Mutations in a minibinder directed at ComFB

The target is the competence protein ComFB from Anaerovibrio.

Target sequence: MVDIMAGKLTSDMLKDLTVTNVMEMVVDEQFPIVMQKFPGACCCTQCLSDIKALALNNLKPHYVSSDRGNLFERINTSDMMVKVDVLRAMTEAAEKVTRNPRHE

Starting minibinder: DENEKEYNAFVDAFLDAFIFLLRKNRKNSEEIYRLFYSFMKRFQEAYEKKEDIRSVAKNALGELAKLVVSIFSQ

All structures, and all judgements of whether a mutation strengthens, weakens or preserves binding, come from computation rather than measurement.

1. The starting design serves as the template, and the first mutant carries Y37F. Y37, in the binder's second helix, rests against target M81. The predicted consequence for complex formation is a large loss. The mutant cannot be placed on the target with confidence. Only a hydroxyl group has been removed, and it has no identified hydrogen bond to the target, so the contacts do not explain the result.

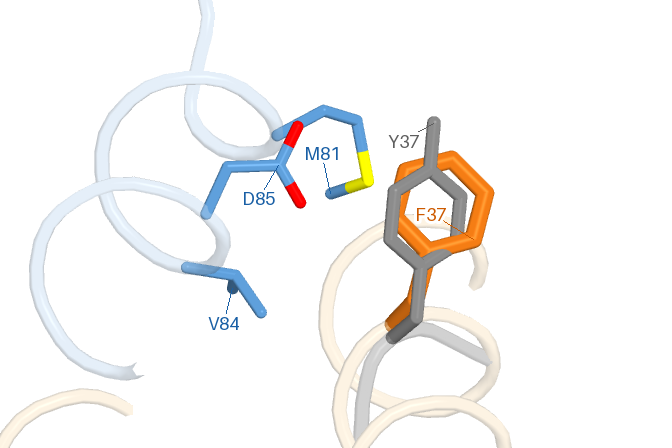
Y37F laid onto the template's pose near target M81, V84 and D85, with the old side chain in gray, the new one in orange and target residues in blue. Here and below, any dashes link polar atoms that lie close in one sampled model; only those that persist from model to model count as bonds in the text.

2. K41, one turn further along the second helix, also touches target M81. If K41A is introduced, binding is predicted to weaken greatly. No reliable pose emerges. The hydrocarbon stem of lysine can cover a methionine, and alanine is probably too short to do the same.

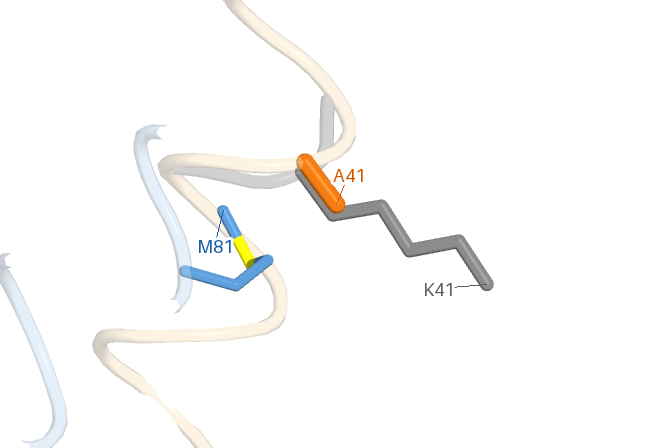
K41A laid onto the template's pose beside target M81.

3. V11, in the binder's first helix, contacts target M80, while M40, in the second, contacts both M80 and V84. Applied together, V11A and M40I yield a binder predicted to be looser than the template. Its position on the target is uncertain. A rigid, branched isoleucine may fit less readily than a flexible methionine, but this mutant cannot separate the two mutations.

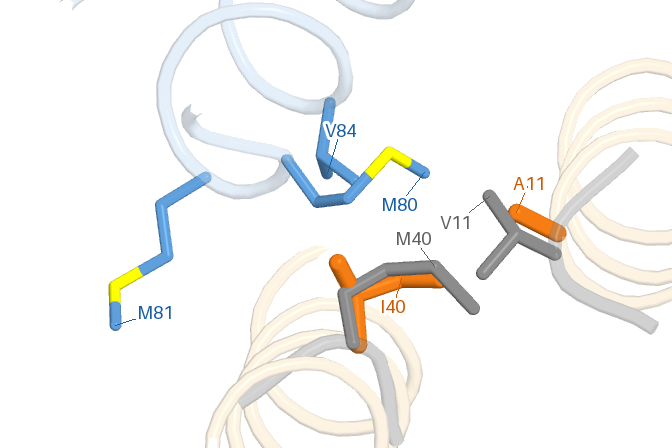
V11A and M40I with target M80, M81 and V84.

4. This mutant combines F18M and Y33D. F18, in the first helix, lies against target V84 and L87; Y33, in the second, covers target V84, D85 and R88 and hydrogen-bonds to D85. The modelled interaction is severely undermined, and no dependable complex is obtained. Two aromatic rings leave the area around V84 and a negative charge arrives near D85, either of which could be costly.

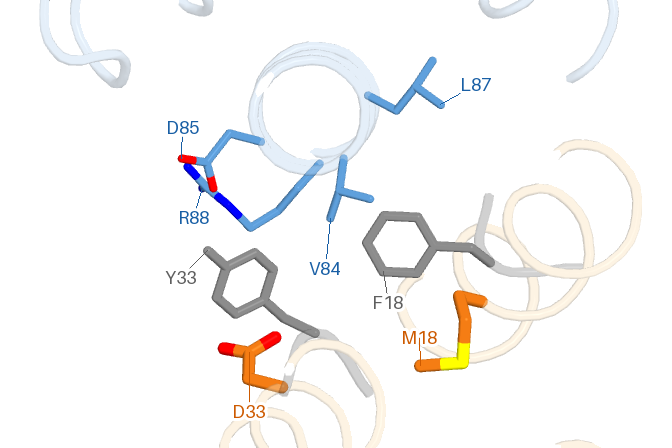
F18M and Y33D with target V84, D85, L87 and R88.

5. R23F is paired with Q44E. R23, late in the first helix, touches target K37 and F38, hydrogen-bonds to the K37 backbone and forms a salt bridge with target E95. Q44, in the second helix, hydrogen-bonds to the backbone of target S78. For this mutant, predicted affinity falls, and the new contacts cannot be established. Phenylalanine may be too bulky, or glutamate may suit the target backbone poorly because it lacks glutamine's hydrogen-bond donor.

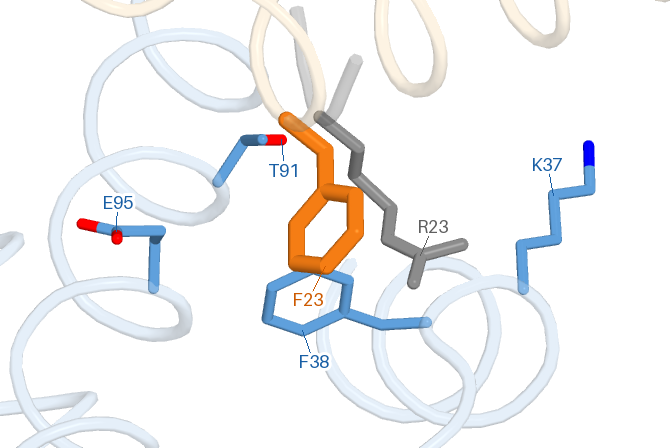
R23F, one of the two mutations, with target K37, F38, T91 and E95.

6. R26K and E30A alter the binder's loop and second helix, respectively. R26 lies against the similarly charged target R99, and E30 forms a salt bridge with target R88. The computed result is a large loss of binding, with no trustworthy pose. Lysine preserves the loop's charge, whereas alanine cannot pair with R88. The missing salt bridge is thus the likelier cause, although it is not tested alone.

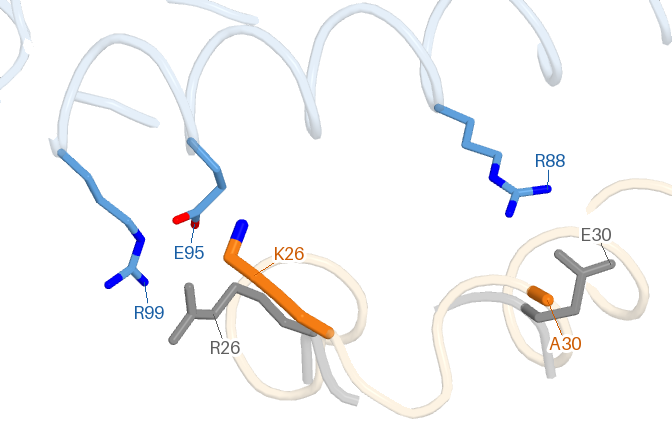
R26K and E30A laid onto the template's pose near target R88, E95 and R99.

7. Y33F changes the tyrosine that spans target V84, D85 and R88 and hydrogen-bonds to D85. If it is introduced alone, binding is expected to weaken. The mutant has no well-defined placement. Since the ring remains and only the hydroxyl is gone, the hydrogen bond to D85 probably contributes to the interface.

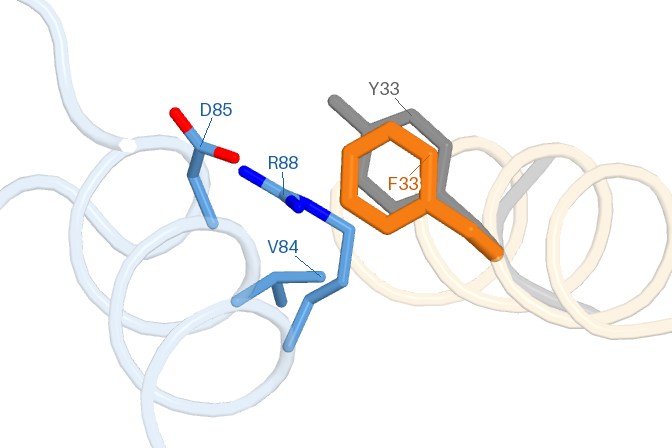
Y33F with target V84, D85 and R88.

8. In the first helix, D16 forms a salt bridge with target K37, and R23 engages target K37, F38 and E95. D16T and R23M together yield a looser binder in the prediction. The complex is too uncertain to supply new contacts. Methionine retains a long nonpolar chain, but threonine leaves K37 without its acidic partner, which may account for the decline; neither mutation is isolated.

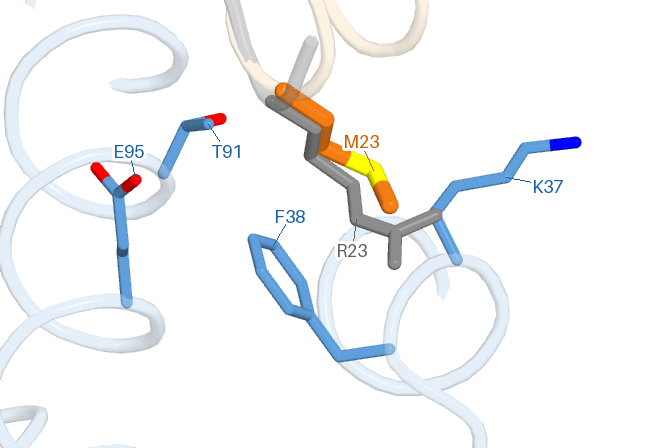
R23M, one of the two mutations, with target K37, F38, T91 and E95.

9. L15V shortens a first-helix residue that touches target K83 and L87, and E30D shortens the partner of target R88. With these mutations, the predicted interaction is strongly undermined, and no convincing arrangement is found. Both preserve the character of the side chain, so reach may matter at one or both positions. Valine and aspartate also favor helices less than the residues they replace.

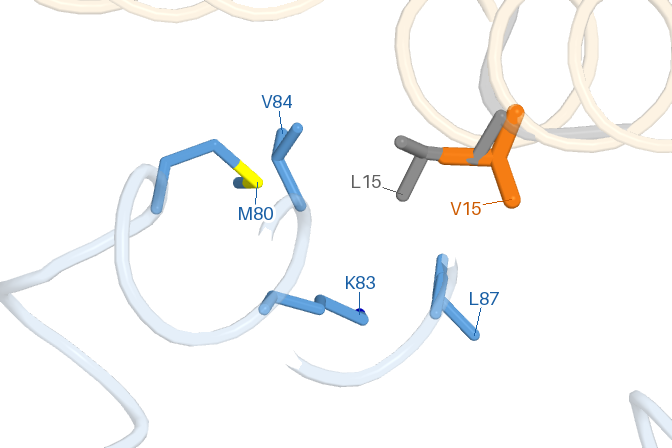
L15V, one of the two mutations, laid onto the template's pose near target M80, K83, V84 and L87.

10. V11I adds a carbon to the first-helix side chain that meets target M80. Computed affinity falls relative to the template. The pose is unresolved, but one plausible reading is that the space beside M80 has no room for a larger branched residue.

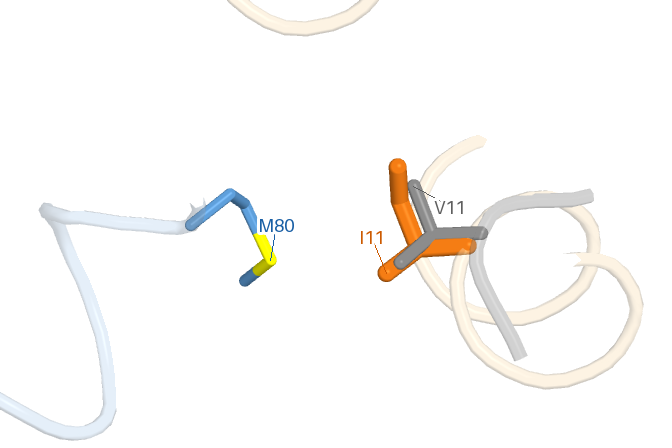
V11I beside target M80.

11. R23A and Y37D affect opposite ends of the interface, where R23 meets target K37, F38 and E95, and Y37 meets target M81. Their predicted effect on complex formation is a large loss, and the binder is not reliably located. Alanine offers little surface, and aspartate is a poor neighbor for methionine. Given the sensitivity of position 37 in mutant 1, Y37D might suffice to explain the outcome.

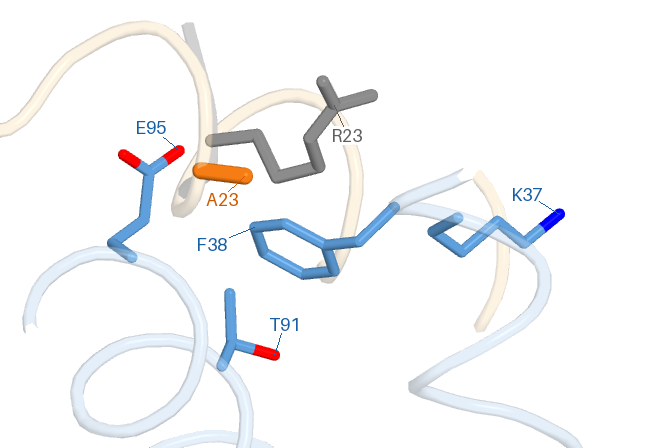
R23A, one of the two mutations, laid onto the template's pose near target K37, F38, T91 and E95.

12. R23K replaces the arginine beside target K37, F38 and E95, while Q44L replaces the glutamine bonded to the backbone of target S78. If both are introduced, modelled binding weakens sharply. No credible pose is available. Lysine keeps the positive charge, but leucine's side chain cannot form hydrogen bonds. Like mutant 5, this suggests a role for the Q44 amide, though both mutants also change position 23.

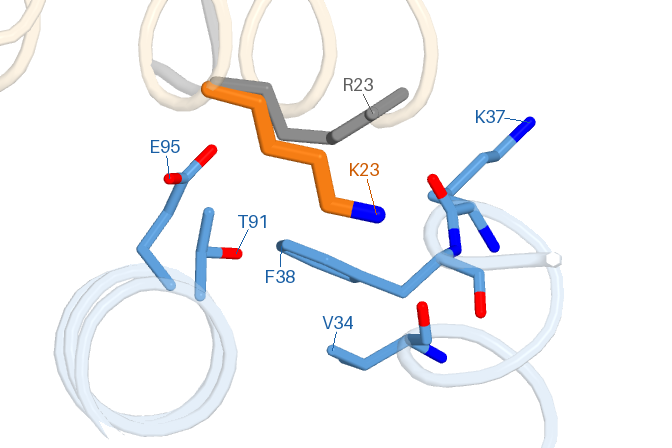
R23K, one of the two mutations, laid onto the template's pose near target V34, K37, F38, T91 and E95.

13. L22, in the first helix, lies against target R88 and T91, and E30 pairs with the same R88. L22Q and E30R yield a binder predicted to hold the target less tightly. Its contacts remain undetermined. Glutamine makes a nonpolar contact polar, and arginine sets a positive charge against R88, so either could be responsible.

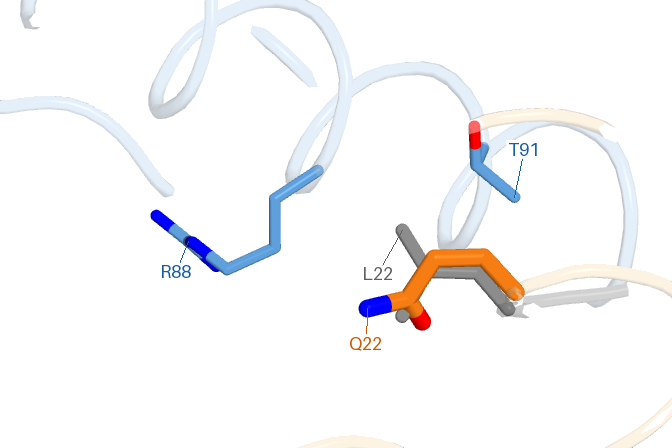
L22Q, one of the two mutations, with target R88 and T91.

14. R23D reverses the charge of the residue that touches target K37 and F38 and pairs with target E95. Owing to this mutation, the computed interaction is undermined, and the pose becomes doubtful. Aspartate may be repelled by E95, and it offers little nonpolar surface to F38 or the stem of K37.

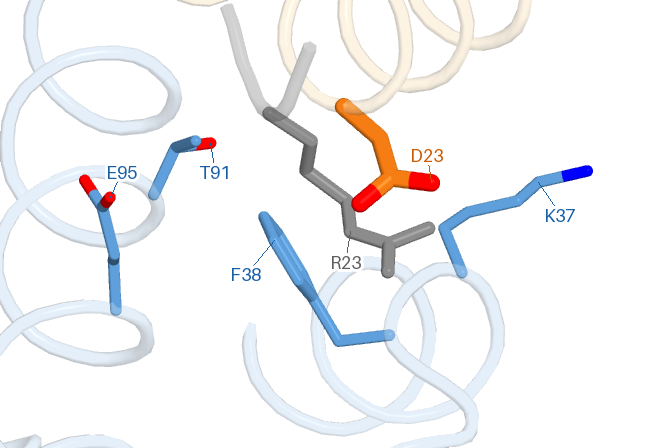
R23D with target K37, F38, T91 and E95.

15. V11A and D12N alter neighbors in the first helix. V11 touches target M80, whereas D12 has no persistent contact with the target. For this mutant, predicted affinity rises greatly, and it becomes the template. A11 still touches M80, N12 makes no lasting contact, and the binder's Y7 now reaches M80 as well. The smaller residue may let the helix settle closer, which would agree with the result for V11I. However, V11A also occurs in the weaker mutant 3. Either M40I masks its benefit there, or D12N contributes here in a way the contacts do not show.

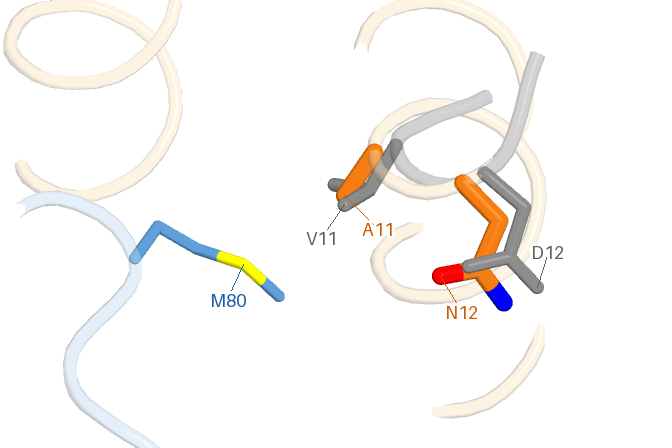
V11A and D12N with target M80.

16. R23I and K41R are made in the new template. Here R23 touches target K37 and F38 and bonds to the K37 backbone, but shows no salt bridge with E95; K41 touches target M81. The predicted consequence is a gain in binding, and both mutations are carried forward. I23 keeps the contacts with K37 and F38 without the hydrogen bond, and R41 stays against M81. A compact hydrophobic residue may suit the surface at K37 and F38, and arginine preserves the length that K41A removes. Which mutation supplies the gain is unknown.

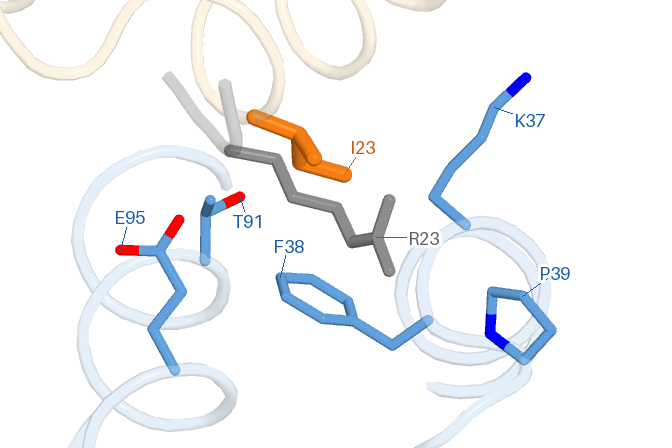
R23I, one of the two mutations, with target K37, F38, P39, T91 and E95.

17. In the current template, Y33 lies against target V84 and R88 and hydrogen-bonds to target D85. If Y33F is introduced in this background, binding is predicted to weaken greatly. The mutant cannot be positioned with any assurance. Agreement with mutant 7 strengthens the inference that the hydroxyl is needed to engage D85.

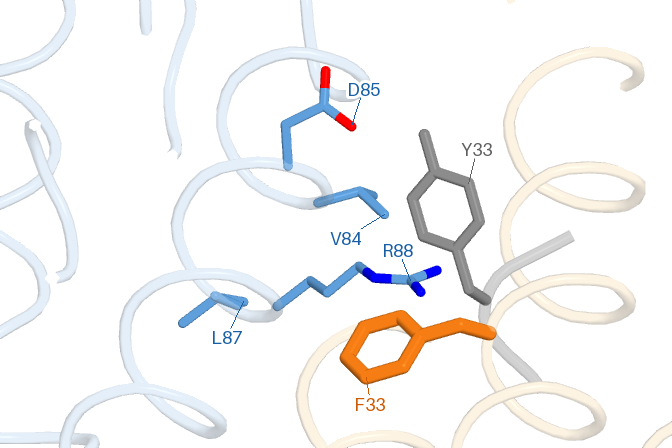
Y33F with target V84, D85, L87 and R88.

18. F20, in the first helix, has no stable contact with the target. F20D, applied to the template, yields a binder predicted to be tighter, and the mutation is retained. D20 lies against target K37 and forms a salt bridge with it. Elsewhere, the binder's I23 reaches target T91, and its Y33 adds close contact with target D85. The likely benefit is that an unengaged hydrophobic side chain becomes a second acidic partner for K37, one turn from the binder's D16.

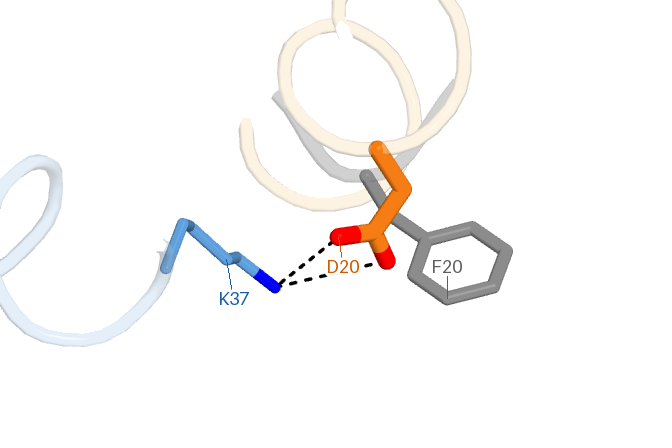
F20D beside target K37.

Mutant 18 is the best design overall. It carries V11A, D12N, F20D, R23I and K41R, has a confidently modelled interface, and is predicted to bind far better than the starting design.

Final sequence: DENEKEYNAFANAFLDAFIDLLIKNRKNSEEIYRLFYSFMRRFQEAYEKKEDIRSVAKNALGELAKLVVSIFSQ

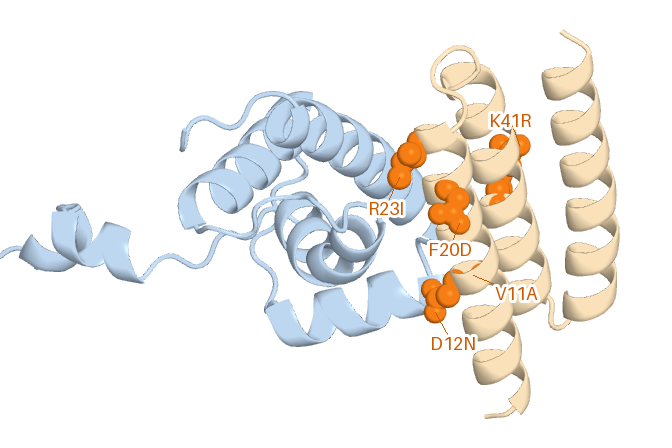
The whole final complex, with the target in pale blue, the binder in pale orange and the side chains that differ from the start as orange spheres.

The predictions favor a binder whose two helices cover the target's nonpolar strip of M80, M81, V84 and L87. In the best design, binder residues L15, F18, I19, Y37 and M40 supply much of this cover, and L22 extends it to target R88 and T91. Around target M80, the preferred arrangement has a small residue at binder position 11, found together with N12, and the Y7 ring alongside. Target M81 is best matched by tyrosine at position 37 and a long side chain at position 41. Position 23 accommodates a compact hydrophobic residue against target K37, F38 and T91.

Around this strip, the predictions favor complementary polar groups on the binder: D16 and D20 for target K37, E30 for R88, the Y33 hydroxyl for D85, and the Q44 amide for the backbone from S78 to M80. The binder's R26 also pairs with target E95 in the final model, despite lying near R99.

The clearest changes to avoid, each predicted to weaken binding by itself, are removal of the hydroxyl from Y33 or Y37, alanine at position 41, isoleucine at position 11 and aspartate at position 23. Shortening or reversing the acid at position 30, and replacing L15, D16, F18, L22, M40 or Q44, also appear unfavorable, although that evidence comes only from double mutants.